# Reshaping a helical minibinder against an alginate lyase domain

The surface covered by the binder was mostly helical, a stretch of aromatic and aliphatic side chains interspersed with charged ones. It belonged to an alginate lyase domain-containing protein from *Pararhizobium antarcticum*.

Target sequence: MIAETATVIADLGSDPLVARDDRADIIAWLTEIGSDTIIYFETSAGPKTRRNNHRFWAGLALAQIGRFTNNDGFVDWAEETYNLGVCQIDENGMLPLELDRGGYARNYHVYALRPLLATQHVLEGLGRHPETHCPGAIDRLRTTTTMAIADDGFFERLTGLRQVALPDENTYVSALRLNRLFVF

Starting binder, two helices and 67 residues: MNEELKELLSIVYALYELIADIVDQIEMDADDDDPEDREENKELAAFFRKLARKAEKMIKKLMEKEQ

In silico complex, binder last:
């Protein structure tokens, strides 16, 4: 495998136009995905979707795409999304739009926390300082979410609804894989 | 396949799997009784399915160049 890989690299290394075309195709495709995502969330997405956990995952995707394609506009959008998200975290460390999910409130707080933390790390690696308007908010969400994972009754007492079981770690596998590929 | 192409293919495949997981999560939200939220989830899932089809096309294109 290693020897075969080295042979393939040597053969392709004599044709820089082929390698250059492939990279340009991927960058163009990623730019299209990033642009389409921004357009969807700013023009077509409903009022909850453009401000809840789905927006936060889009923000992470734009941070990673922007980092890879060297597109400051995409990174700016990701930073705007991060700040939009963390500034919704209330004094008790909760996200109101995720709390409104009733029996899924715990699940959606866990689901919302991960892209915010990942986006923060990507932005910091790019020399950004994303926690500007709402200092300490991300730590409050992390604390509350950790307590809710440890105490099955935490969100039941707050919502009056039994919480559905947390999904296993496989639910987050693709997000972790994406984060590892784009984070250095 | 060269190392740059392998890296690019890995990125595309990881994005495709992330999109697929997002669509699955949206579809698992079938317990939402609010008609407006249900319609928003349908539109969001359709958007991500469109992105997943674009990713499949890119994967096929890159695999054809492997030879």

All structures and binding changes were computed predictions, not measurements.

The binder's first helix laid Leu8 against target Ile26 and Phe68, and Leu18 against target Trp57. Its second helix set Leu44 and Phe47 against target Tyr40. Each candidate was built on the baseline, the best design so far, and its swaps were carried forward only if predicted binding improved.

## N2D and F47L

After N2D and F47L, predicted affinity was lower. Binder Phe47 had rested against target Asp36, Thr37 and Tyr40, whereas binder Asn2 only grazed target Ala19. Losing the ring was the likelier cause, but the candidate could not be placed reliably, so its contacts were unknown.

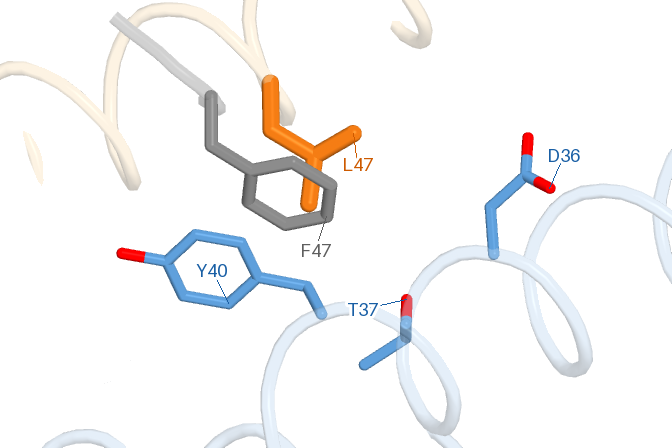
The F47L site beside target Asp36, Thr37 and Tyr40, with gray marking the old side chain, orange the new and blue the target. The close-ups each come from a single predicted structure, whose polar contacts are dashed; a bond that most other predictions lack is treated as absent in the text.

## M1L, E17N and E36Q

Introducing M1L, E17N and E36Q left predicted affinity about the same. In the first helix, position 17 traded a salt bridge with target Arg177 for packing against target Leu178, suggesting that the bridge was dispensable. Binder positions 1 and 36 made little or no contact either way.

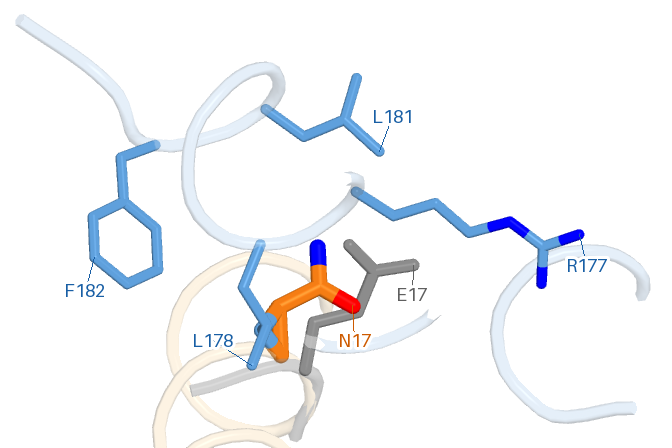
E17N near target Arg177 and Leu178, with the old binder overlaid on the new pose.

## I22M

When I22M entered the baseline, modelled binding improved, and the swap was kept. Ile22, in the binder's first helix, had only brushed target Tyr111, but methionine lay against target Trp57. Its longer, flexible chain probably reached the indole ring more easily. Binder Asp29 and Asp32 also gained contacts with target Tyr104.

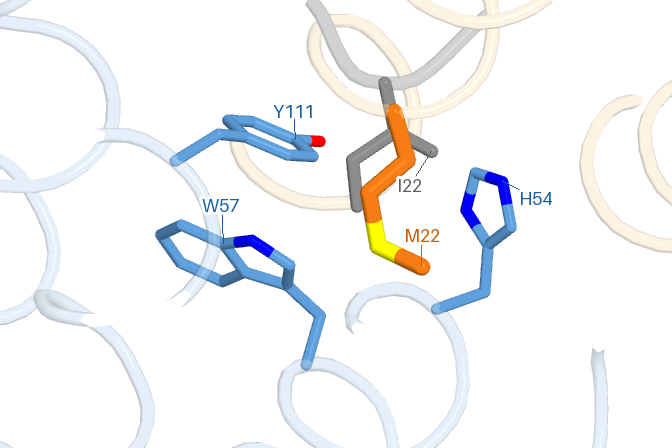
I22M among target His54, Trp57 and Tyr111.

## L8M and E40D

With L8M and E40D in place, the binder was predicted to bind more tightly, and both were retained. Binder Met8 kept leucine's contacts with target Arg23 and Ile26 but lost Phe68. In the second helix, the shorter Asp40 gave up hydrogen bonds to target Thr49. These losses did not explain the gain.

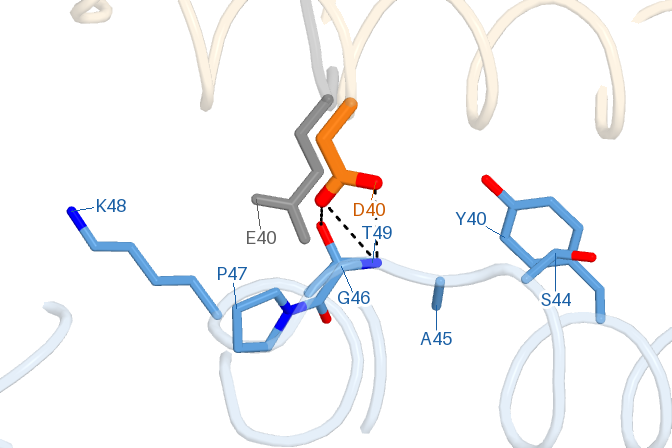
E40D near target Tyr40, Gly46 and Thr49.

## F47A and M58W

Introduced into the baseline, F47A and M58W produced a large loss in predicted binding. Binder Ala47 held none of the ring's contacts, while position 58 extended its reach from target Trp29 to Asp25 and Ile26. The binder shifted, and its Leu44 lost a backbone hydrogen bond to target Tyr40. Stripping position 47 plausibly hurt, though the bulky tryptophan may have contributed.

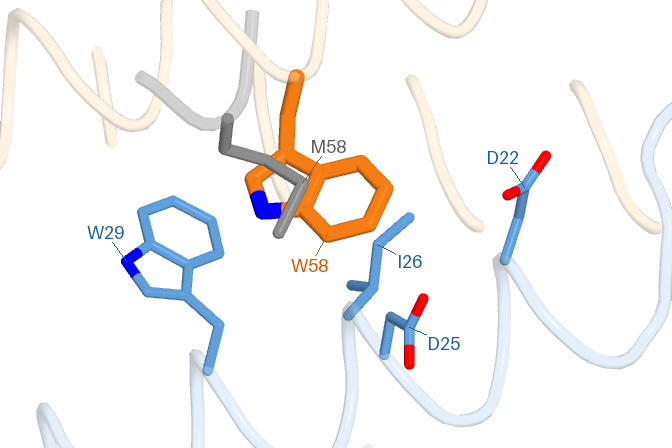
M58W beside target Asp25, Ile26 and Trp29.

## V12S, E17D and A55N

The computed verdict on V12S, E17D and A55N was sharply reduced binding. Binder Val12 had nestled against target Ile26 and Trp29, whereas serine scarcely reached Trp29. Binder Asp17 lost the bridge to target Arg177, binder Asn55 stayed against target Trp29, and the pose moved. Two polar groups beside that tryptophan probably suited it poorly.

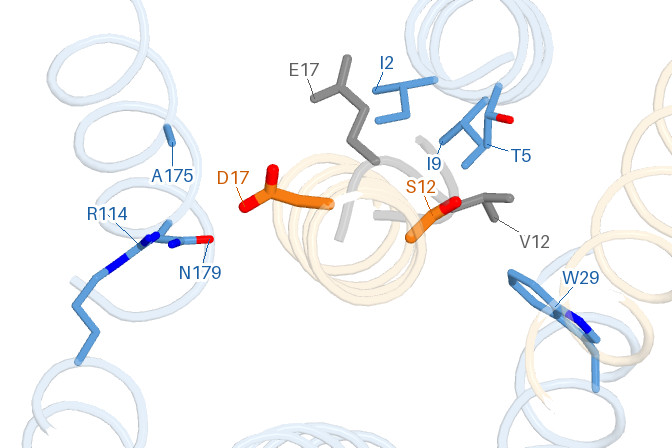
E17D and V12S with target Trp29, Arg114 and Asn179.

## V12L and K54V

After V12L and K54V, expected affinity fell. Binder Leu12 kept target Ile26 but exchanged Trp29 for Leu30. In the second helix, Val54 met target Trp29, giving up lysine's salt bridges to target Glu32 and Asp36. Either change could have been costly, and new salt bridges elsewhere did not compensate.

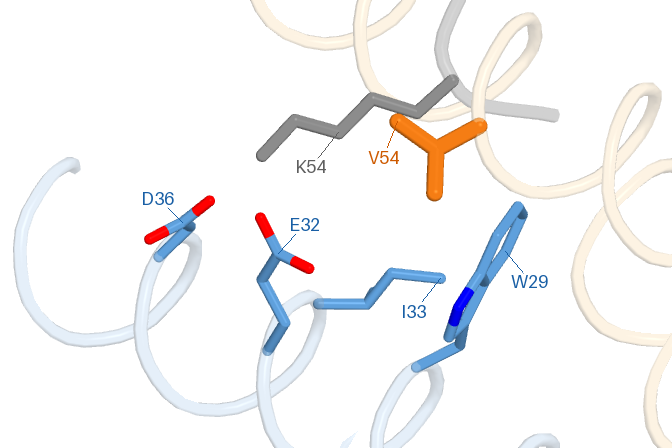
K54V near target Trp29, Glu32, Ile33 and Asp36.

## L44I

Introducing L44I decreased predicted affinity. Isoleucine still touched target Tyr40, Phe41 and His54, but lost Thr49 and the backbone hydrogen bond to Tyr40. The binder also shifted. Because the two side chains are isomers, branching closer to the backbone was the likely problem.

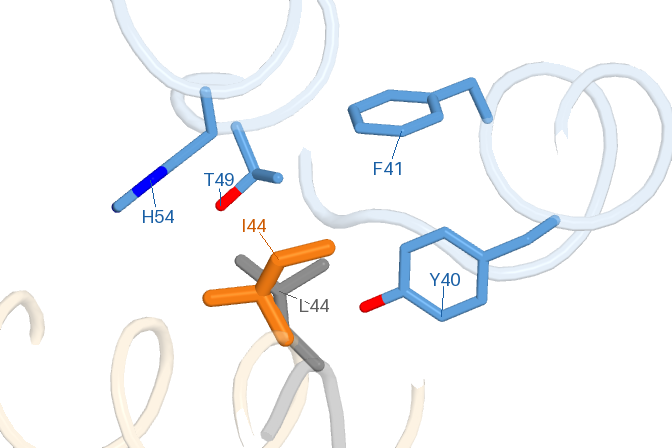
L44I among target Tyr40, Phe41, Thr49 and His54.

## L5Y, V12W and I26Q

When L5Y, V12W and I26Q were introduced, modelled binding weakened greatly. Binder Trp12 met target Ile9 and Trp29, binder Gln26 lost isoleucine's packing against target His54, and binder Tyr5 found no lasting partner. The pose changed, separating binder Met22 from target Trp57. Excess bulk at position 12 may have displaced the helix, but no swap was isolated.

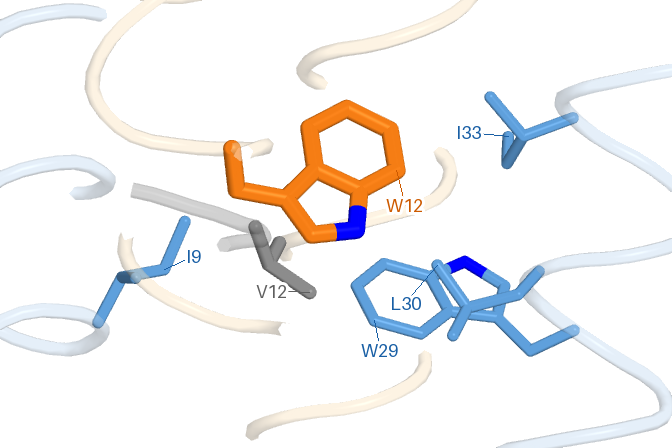
V12W near target Ile9 and Trp29, with the old binder overlaid on the new pose.

## I11A and K65V

With I11A and K65V in place, the binder was expected to bind much as before, so neither was kept. Binder Ala11 still reached target Phe68 and Phe182, while binder Val65 lost a salt bridge to target Asp22. New polar contacts with target His54 and Arg101 may have offset that loss.

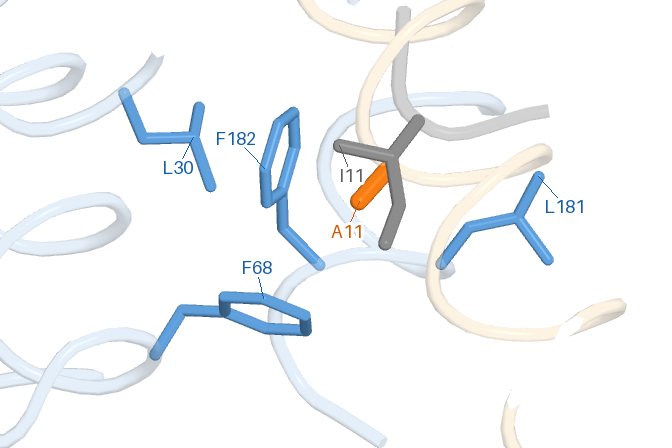
I11A beside target Phe68 and Phe182.

## E17Q, M28F and M63E

Added to the baseline, E17Q, M28F and M63E produced a predicted gain in binding and were carried forward. Met28, late in the binder's first helix, had lacked a stable partner, but phenylalanine lay against target Tyr104 and Val164. Binder Gln25 gained hydrogen bonds to target Asn107 and Tyr108. Together these plausibly outweighed position 17's lost bridge to target Arg177 and position 63's lost packing against target Val8.

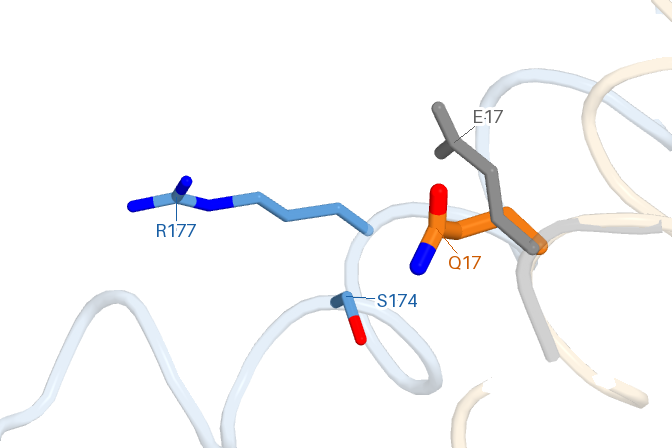
E17Q near target Ser174 and Arg177.

## S10W and F47H

The verdict on S10W and F47H was much weaker predicted binding. Binder Trp10 leaned on target Leu181, which serine had only skimmed. Binder His47 retained target Asp36 and Tyr40 but lost Thr37. A smaller, more polar ring probably filled this site poorly, although the tryptophan could have shared the blame.

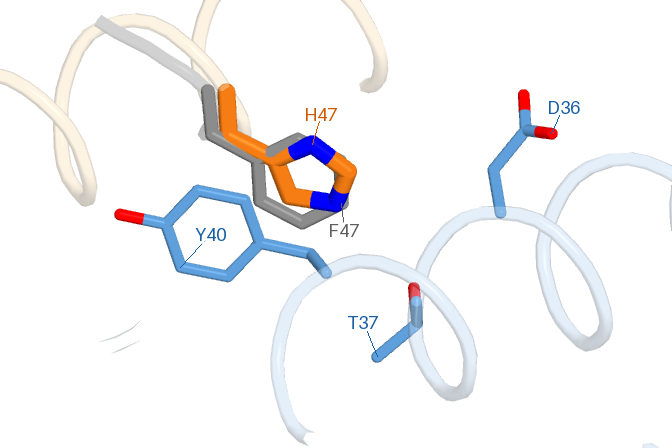
F47H beside target Asp36, Thr37 and Tyr40.

## F47I

After F47I alone, computed affinity was far lower. No dependable pose emerged, leaving isoleucine's contacts unknown. With the earlier swaps here, this suggested that hydrophobicity was insufficient and that the patch around target Tyr40 favored phenylalanine's broad, flat ring.

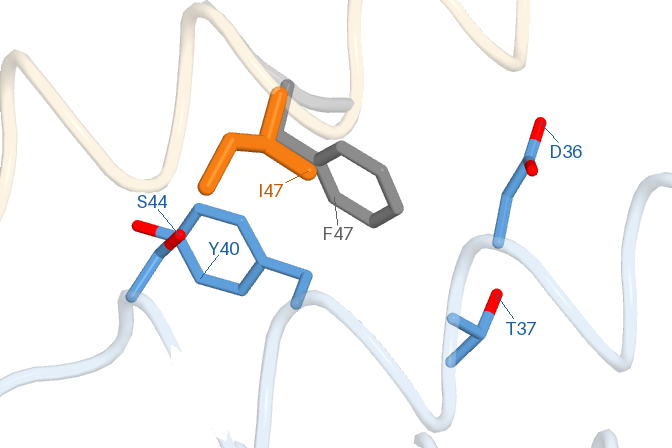
F47I near target Asp36, Thr37 and Tyr40, with the variant overlaid on the earlier pose.

## E43K

Introducing E43K reduced expected affinity. Glu43, in the binder's second helix, had lightly touched target Tyr40 and Ser44, and lysine added a hydrogen bond to the latter's backbone. However, binder Gln25 lost its bonds to target Asn107 and Tyr108, perhaps the greater cost.

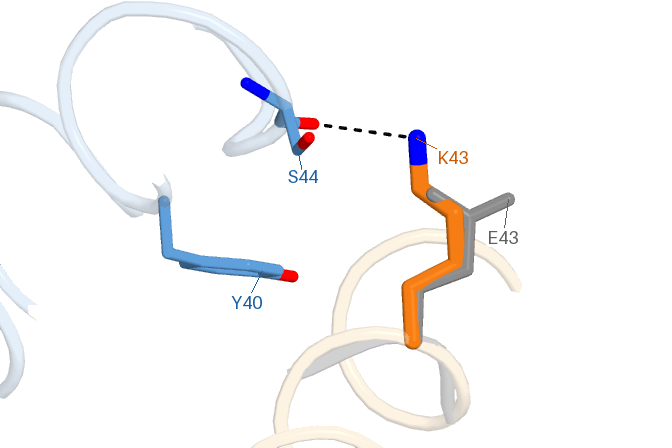
E43K beside target Tyr40 and Ser44.

## E7R

When E7R entered the baseline, predicted binding weakened. Early in the first helix, arginine reached target Phe184, where glutamate had made no steady contact. Binder Gln25 again lost its hydrogen bonds, and binder Asp29 lost its packing against target Tyr104. Distant losses apparently outweighed a local gain.

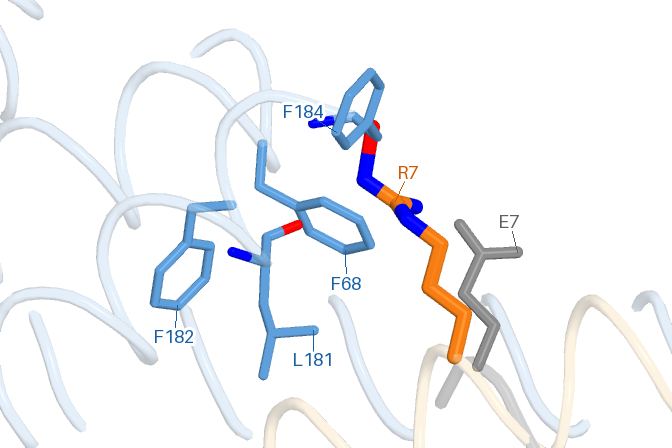
E7R near target Phe68, Phe182 and Phe184.

## A14F and K54R

With A14F and K54R in place, the binder was predicted to bind more tightly, and both were kept. Binder Ala14 had touched target Leu178 and Leu181, whereas phenylalanine met target Leu60 and Gln64. The pose shifted, bringing binder Ile11 and Leu15 against target Leu30 and Ala61, respectively. Binder Arg54 preserved the bridges to target Glu32 and Asp36. Better seating of the first helix was a plausible explanation, though neither swap was tested alone.

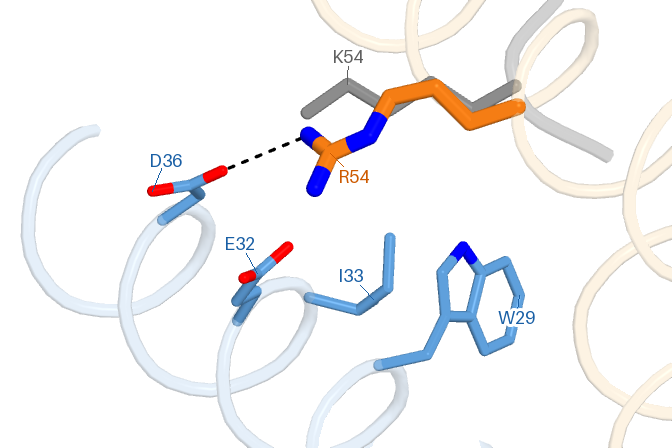
K54R beside target Glu32 and Asp36.

## The resulting design

The best design carried L8M, A14F, E17Q, I22M, M28F, E40D, K54R and M63E, and its predicted binding was far better than at the start. In its confidently modelled interface, binder Asp40 now hydrogen-bonded to target Thr49 and the Gly46 backbone.

Final sequence: MNEELKEMLSIVYFLYQLIADMVDQIEFDADDDDPEDREDNKELAAFFRKLARRAEKMIKKLEEKEQ

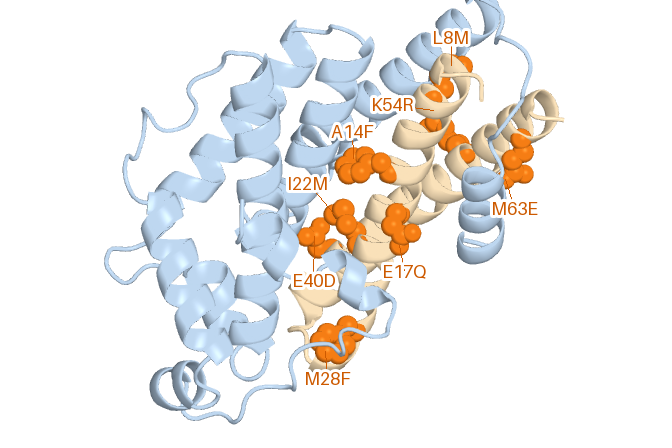
The final complex, with the target pale blue, the binder pale orange and side chains that differ from the start as orange spheres.

## What this target wanted

Along the binder's first helix, the predictions favored fitted hydrophobic side chains: a compact Val12 against target Trp29, Phe14 against target Leu60, a flexible Met22 against target Trp57, and Phe28 against target Tyr104. Of these, only Met22 was tested in isolation. Hydrogen bonding from binder Gln25 to target Asn107 also seemed worth preserving.

On the second helix, they favored Leu44 and especially Phe47 around target Tyr40, plus a positive residue at position 54 facing target Glu32 and Asp36. They disfavored every candidate that replaced binder Phe47 or Val12, altered the branching at 44, removed the charge at 54, or reversed it at 7 or 43.